NusG is a bacterial transcription antitermination factor, and the target here was a NusG sequence from Bacteroidota. Its binding site was a patch of strands and loops, presenting aromatic and aliphatic side chains alongside exposed backbone.

Target sequence: MTTHEGENKSWYAIYVKSRCEKKAWQKLTDKGIECYLPLHEKVRQWSDRKKKVTIPLLPGYLFVHIHPHEMNCTLQTDHVLCFITTAGKASVIRDEEIQTLKRILAPEELTIGLSAEAVAPGQQVEVIAGPLRGMQGELIQLKGKKVVGVHIRQIPYTITVDIPLAHLIVIPNQ

Starting minibinder, 66 residues: MKYPWYIIVVKGKEVKLFALENKEEFEKKAELLKKEGYFEIFSEKAESEKDVKKAKEIFEELKKNQ

Backbone model:
Amino acid sequence: MTTHEGENKSWYAIYVKSRCEKKAWQKLTDKGIECYLPLHEKVRQWSDRKKKVTIPLLPGYLFVHIHPHEMNCTLQTDHVLCFITTAGKASVIRDEEIQTLKRILAPEELTIGLSAEAVAPGQQVEVIAGPLRGMQGELIQLKGKKVVGVHIRQIPYTITVDIPLAHLIVIPNQ
Amino acid sequence: MKYPWYIIVVKGKEVKLFALENKEEFEKKAELLKKEGYFEIFSEKAESEKDVKKAKEIFEELKKNQ
Repeated sequence: MTTHEGENKSWYAIYVKSRCEKKAWQKLTDKGIECYLPLHEKVRQWSDRKKKVTIPLLPGYLFVHIHPHEMNCTLQTDHVLCFITTAGKASVIRDEEIQTLKRILAPEELTIGLSAEAVAPGQQVEVIAGPLRGMQGELIQLKGKKVVGVHIRQIPYTITVDIPLAHLIVIPNQ
Repeated sequence: MKYPWYIIVVKGKEVKLFALENKEEFEKKAELLKKEGYFEIFSEKAESEKDVKKAKEIFEELKKNQ
């Protein structure tokens, strides 16, 4: 019964006001709109001690899992500026891209980064050990270091994960 | 009042806003930007001063994060 209602939902990316990502997430959630805000943990110097804080991984970006009928309600939510578009139409994000992002951010011990820089294409790899076993990505060189890069369509960032080379195998490019 | 077509794109740290006179020019510009490696963030045919203000706000917010 309920599975039919879920079949028409798609993931979309939205852009929100700077430093309002958590507020927008809360307001969308309060309206019953399914949404996902990727967060990662950073250590910040606070007075004379260090404090862990959780901040948006993708500044300004939030993901919503909605029916087309929920688009206007989403747009009318405080702090929401727009859907990310392709040729003027809201772009659908693949389910597997969202799930990969959730897997990357679930372990607390992984080193996660973000790059807006253009990088040379690298070898396709699969993780064969550790908490991300089975994940596929691109082995890229960034600032003299080899990292696994993960892309989300229409998002102008590369998400980087520091995975030991011994945990990777090269796979055929597709 | 006649309002433009907006397109906002990013590439690396570059954020650009273009205002195009009509649909034909918009489609040409969008295709050119795609070929040059830009990501489209937002595009829309503006129909009011509210739409103009929205496009400029999106542009300024993107610049803060890039």

All structures and binding effects described here were computed, not measured.

The starting binder met the target mainly through its third strand and second helix. On the strand, binder I41 paired its backbone with target T85, binder E40 reached the target's T85–G88 loop, and binder F39 lay against target Q154 and P156. On the helix, binder E57, I58, E61, L62 and N65 faced the region around target Y15, K17, L81 and C82. Each variant was made from the best design so far, called the parent, and compared with it.

## Variant 1: E57→Q, I58→T

Relative to the parent, E57→Q with I58→T made a poorer predicted binder. Binder Q57 still touched target L81 but, being uncharged, lost the salt bridge to target K17. Binder I58 had rested against target C82, whereas the smaller, more polar threonine only grazed that surface. Either loss could have been responsible.

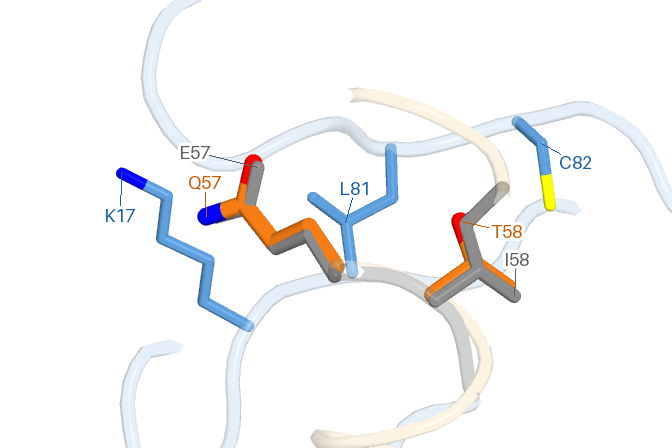
E57→Q and I58→T near target K17, L81 and C82, with old side chains in gray, new ones in orange and target residues in blue. The close-ups each come from a single predicted structure, whose polar contacts are dashed; the description keeps to bonds found in a majority of the models.

## Variant 2: L62→Y

The L62→Y variant was predicted to engage the target more strongly than the parent did. Leucine had reached from the binder's helix to target Y15. Tyrosine kept that contact and also packed against and hydrogen-bonded to target Y61. A ring tipped with a hydroxyl probably suited these two target tyrosines, outweighing a contact lost between binder I41 and target P156. This variant became the parent.

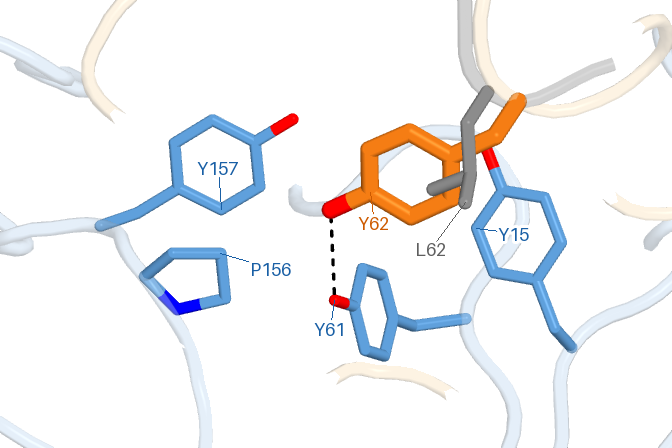
L62→Y with target Y15, Y61, P156 and Y157.

## Variant 3: E27→L

The sequence containing E27→L bound with about the same computed tightness. Neither side chain at this position in the binder's first helix made a lasting target contact, which may explain why removing a charge mattered so little. The parent was kept.

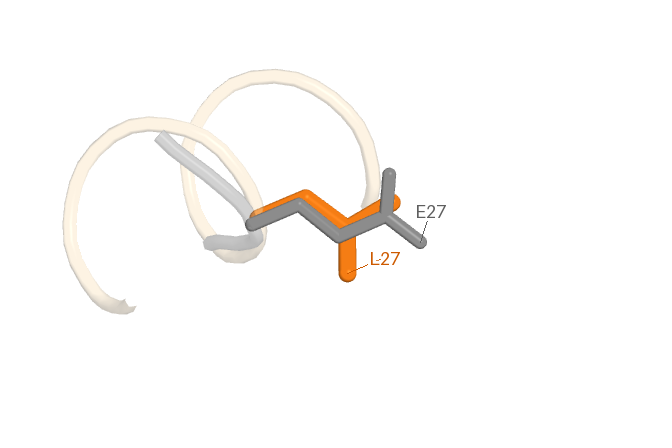
E27→L, with no target residue near enough to draw.

## Variant 4: V52→M

With V52→M, engagement with the target was expected to be roughly preserved. Binder position 52 belonged to the interface helix, but neither valine nor the longer methionine consistently reached the target. The parent again stayed.

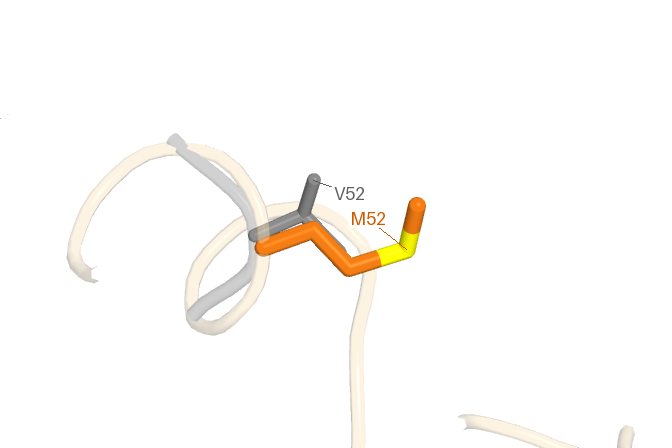
V52→M, with no target residue within drawing range.

## Variant 5: F39→M, E40→Q

The verdict on F39→M with E40→Q was reduced predicted binding. On the binder's strand, M39 retained phenylalanine's contacts with target I155 and P156 and added Q154. Binder Q40 kept a hydrogen bond to the backbone of target A87 but lost glutamate's bonds to T85 and G88.

A carboxylate accepts hydrogen bonds at both oxygens, so it may have fitted this loop better than an amide, though losing the ring at 39 could also have hurt. New contacts elsewhere, including a backbone bond between binder F42 and target T85, did not compensate.

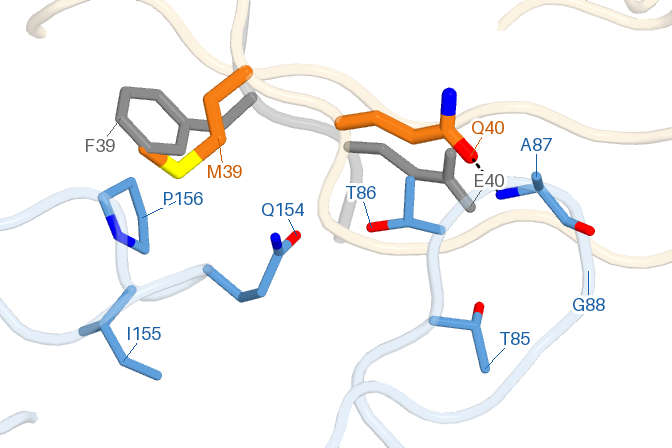
E40→Q and F39→M with target T85–G88 and Q154–P156.

## Variant 6: E27→L, F42→Y, E61→D, Q66→F

The combination of E27→L, F42→Y, E61→D and Q66→F was predicted to be affinity-enhancing. On the binder's helix, the shorter D61 kept glutamate's contacts with target K17, S18 and L81 while adding packing and hydrogen bonds with target Y15. The backbone of binder Y62 also gained a bond to that tyrosine.

Binder Y42 lay on target C82 as phenylalanine had, binder L27 made no stable contact, and binder F66 exchanged a hydrogen bond to target Y157 for a glancing touch. The contacts pointed toward D61, but its effect was not isolated. All four edits were carried forward.

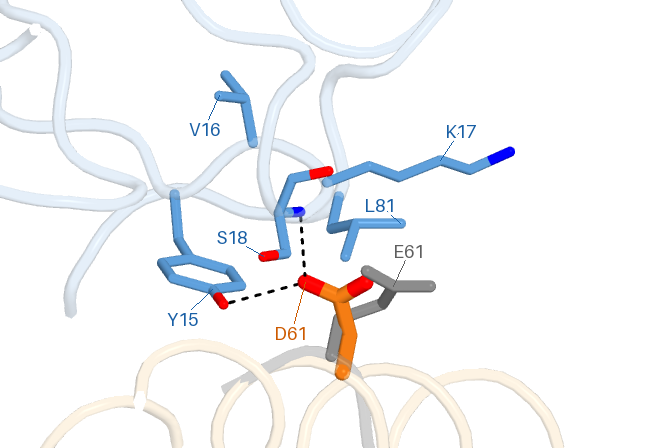
E61→D with target Y15–S18 and L81.

## Variant 7: E40→P, D61→E

Compared with the parent, E40→P with D61→E gave a far poorer predicted binder. No reliable bound arrangement emerged, so the new contacts were unknown. Proline lacks both the carboxylate that had held the target's T85–G88 loop and a backbone NH, and it often distorts strands. Since earlier parents had tolerated glutamate at binder position 61, proline was the likelier cause, though the reversion may have added to it.

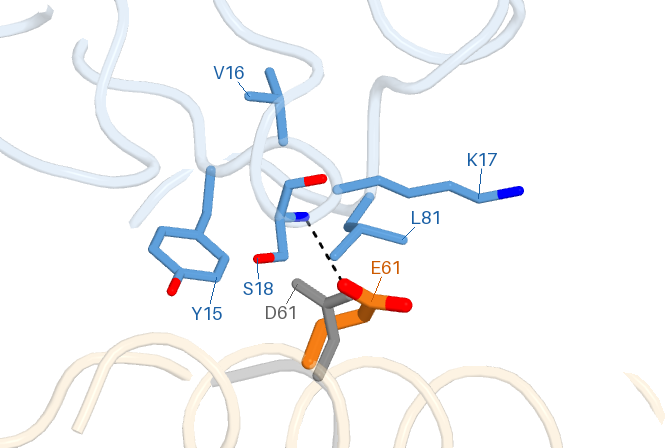
D61→E with target Y15–S18 and L81.

## Variant 8: E57→D, D61→G

The variant with E57→D and D61→G engaged the target much less strongly in the prediction, and could not be placed with confidence. In the parent, both binder positions had touched target L81, and D61 had bonded to target Y15 and S18. Glycine removed that side chain and may have loosened the helix, while aspartate shortened the reach of position 57.

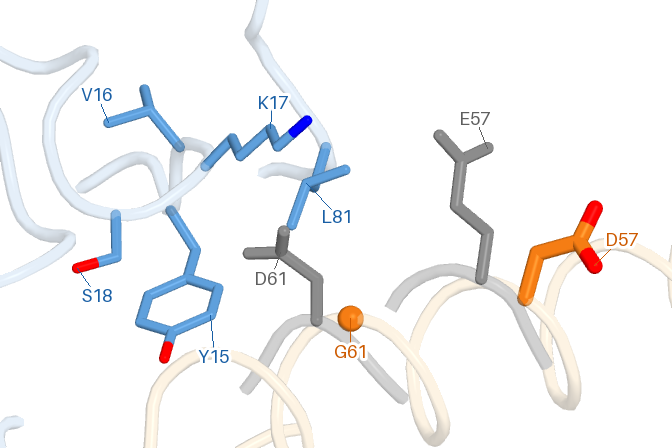
D61→G and E57→D with target Y15–S18 and L81.

## Variant 9: I41→F

The sequence containing I41→F was modelled as binding far more loosely. Binder F41 kept the backbone pairing with target T85, and its ring reached target Y15, Y61 and I84. However, binder Y62 lost its packing and hydrogen bond with target Y61, and binder F39 lost target I155. The ring seemingly competed for space that Y62 had used well. A residue can gain contacts at the expense of the wider interface.

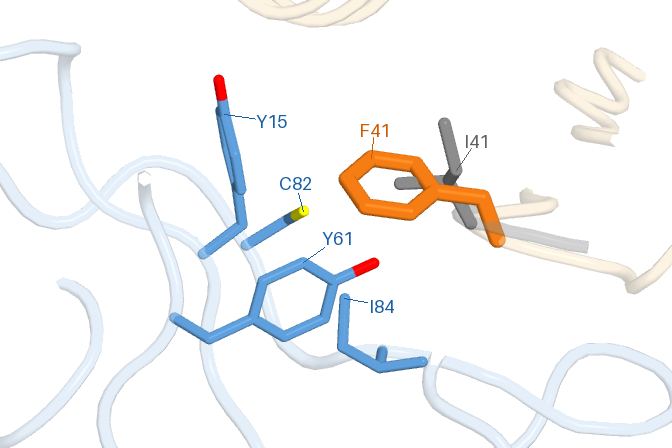
I41→F with target Y15, Y61, C82 and I84.

## Variant 10: D61→W

Once the binder took on D61→W, its engagement was expected to be severely impaired. No trustworthy complex was obtained. Aspartate had sat among target Y15, K17, S18 and L81, and tryptophan was probably too bulky for that spot and unable to reproduce its hydrogen bonds.

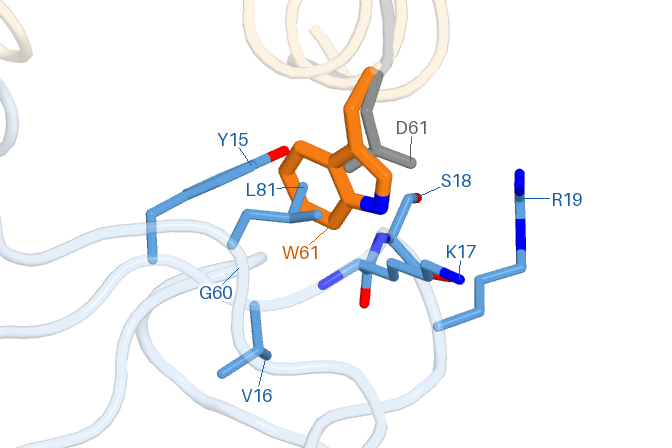
D61→W, laid onto the parent's pose, with target Y15–R19, G60 and L81.

## Variant 11: E40→I, Y42→M

For E40→I with Y42→M, the computed verdict was greatly reduced binding. Binder I40, whose side chain cannot hydrogen-bond, lost the bonds to target T85, A87 and G88 and only brushed the surface. Binder M42 gave up the ring's contact with target C82, and binder D61 lost its backbone bond to target Y15. Binder S43 found new bonds to the target loop, but these apparently could not offset the losses.

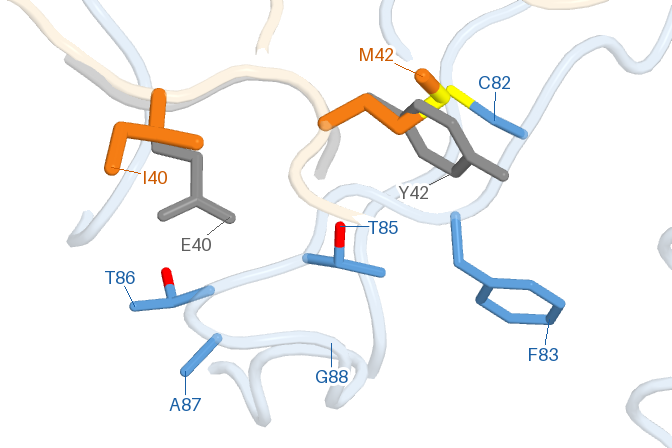
E40→I and Y42→M with target C82, F83 and T85–G88.

## Variant 12: F26→Y, F39→L

The pair F26→Y and F39→L was classed as affinity-reducing in the prediction. Locally, both edits added contacts: binder Y26 reached from the first helix to bond with the backbone of target A87, and binder L39 touched target Q154 as well as I155 and P156. Yet the unedited binder E40 lost its bonds to target T85 and G88. The same bonds had gone in variant 5, suggesting that they mattered and that F39 might help position its neighbor.

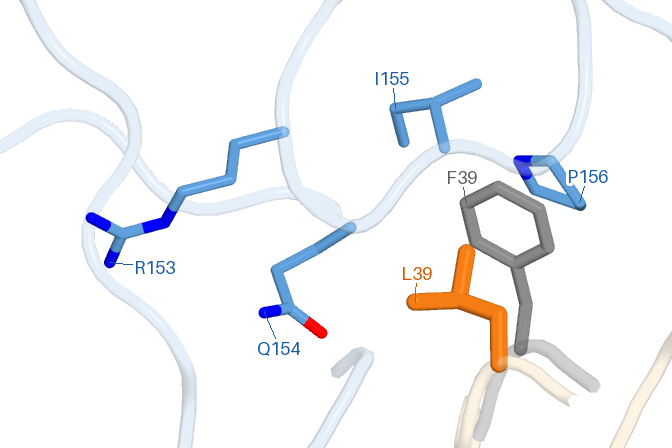
F39→L with target R153–P156.

## Variant 13: N22→S

Relative to the parent, N22→S made a roughly equivalent predicted binder. Neither asparagine nor serine in this binder loop held any persistent contact with the target, and the edit was not kept.

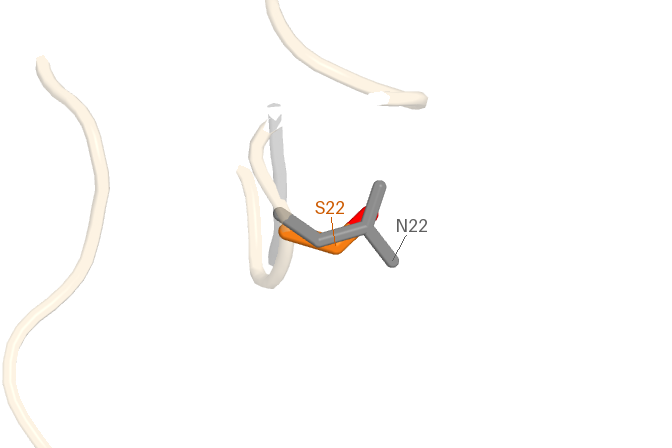
N22→S, with no target residue close enough to show.

## Variant 14: F39→V, I41→V, K54→N, F66→L

The variant carrying F39→V, I41→V, K54→N and F66→L was predicted to engage far less strongly than the parent, with no well-defined placement. Binder K54 and F66 had only skimmed the target, whereas binder F39 had covered target I155 and P156 and binder I41 had paired with target T85. Shrinking the two strand residues was thus a plausible cause, but the four effects could not be separated.

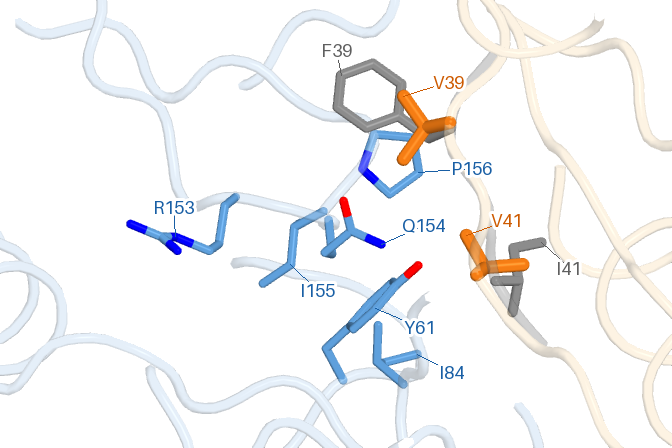
I41→V and F39→V with target Y61, I84 and R153–P156.

## Variant 15: F26→T, V52→M

The sequence containing F26→T and V52→M was computed to bind more tightly. Neither binder position touched the target steadily before or after, so the effect seemed indirect. Binder L27 now settled against target A87 and binder K54 bonded to the backbone of target L81, while binder S43 lost a bond to target G88. V52→M alone had been neutral in an earlier parent, which hinted at F26→T or the combination. Both edits entered the new parent.

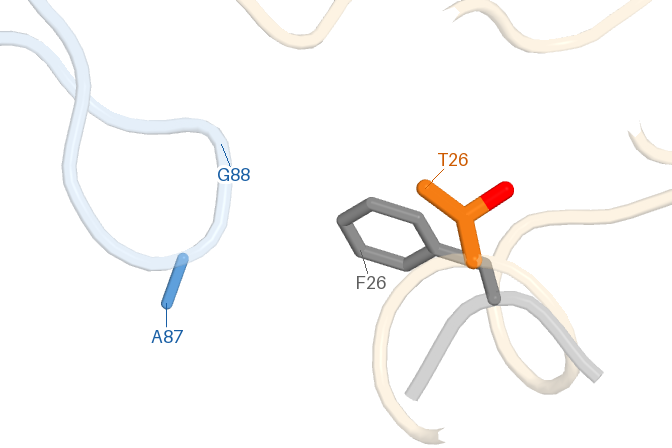
F26→T with target A87 and G88.

## Variant 16: S43→I

With S43→I, the binder's engagement was predicted to be impaired. This strand position kept its backbone bond to target T85 and gained packing against target G88, and further contacts appeared elsewhere. The contacts did not explain the decline, although a bulky, branched side chain may have fitted poorly beside the loop.

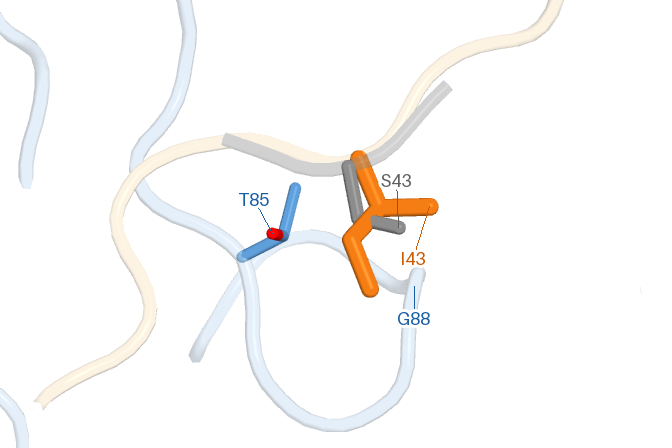
S43→I with target T85 and G88.

## Variant 17: F39→Q, E40→V, I41→M, K64→H

The verdict on F39→Q, E40→V, I41→M and K64→H was sharply reduced predicted binding. Binder Q39 lost target I155, binder V40 lost the hydrogen bonds to the target loop, and binder M41 touched target Y15 but no longer paired with T85. Binder H64 gave up only a faint contact with target S18. As with I41→F, binder Y62 lost its bond to target Y61. The strand's weakened hold probably dominated, though no single edit could be blamed.

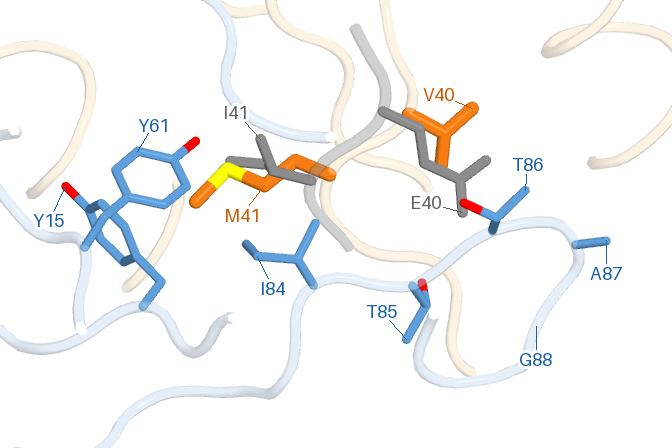
E40→V and I41→M with target Y15, Y61 and I84–G88.

## Variant 18: Y42→F, S43→D, K54→Y, E57→D

Together, Y42→F, S43→D, K54→Y and E57→D were predicted to be strongly affinity-reducing, and yielded no dependable complex. Phenylalanine at binder position 42 had been tolerated earlier, which cast suspicion on the other edits. These put a charge beside the target's T85–G88 loop, replaced the lysine bonded to target L81, and shortened a glutamate that had leaned on that same leucine. The parent was retained.

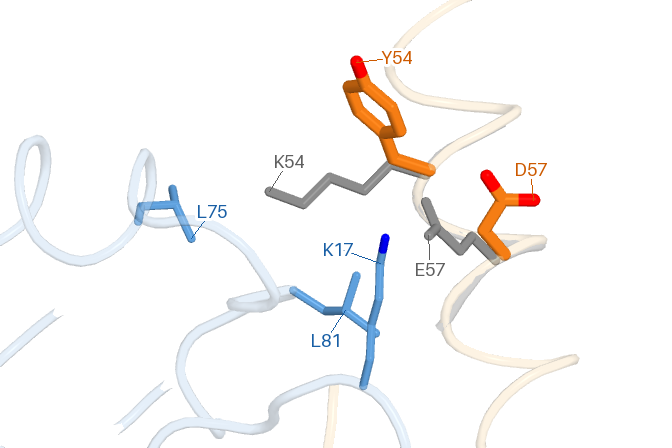
K54→Y and E57→D, laid onto the parent's pose, with target K17, L75 and L81.

## The final design and what the target favored

Variant 15 was the best design overall, with a confidently modelled interface and far better predicted binding than the start. It carried F26→T, E27→L, F42→Y, V52→M, E61→D, L62→Y and Q66→F.

Final sequence: MKYPWYIIVVKGKEVKLFALENKEETLKKAELLKKEGYFEIYSEKAESEKDMKKAKEIFEDYKKNF

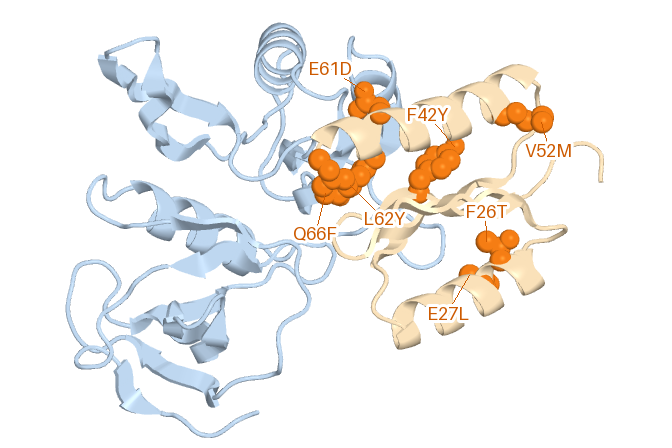
The final complex, with the target in pale blue, the binder in pale orange and side chains that differ from the start as orange spheres.

The predictions favored a binder anchored by both a strand and a helix. On the strand, they favored phenylalanine at 39 against target I155 and P156, glutamate at 40 to hydrogen-bond with the target's T85–G88 loop, and isoleucine at 41 with its backbone paired to target T85. An aromatic ring at 42 over target C82 and a small serine at 43 completed that edge.

On the helix, the clearest preference was tyrosine at 62, against target Y15 and Y61. Combined edits also supported a compact acid at binder position 61, bonded to target Y15 and S18, and keeping binder K54, E57 and I58 along target L81 and C82.

The predictions argued against added bulk at binder positions 41, 43 and 61, and every variant that replaced F39, E40 or E57 fared worse, though always alongside other edits. Above all, they disfavored gaining new contacts at the cost of the hydrogen bonds made by binder E40, D61 and Y62.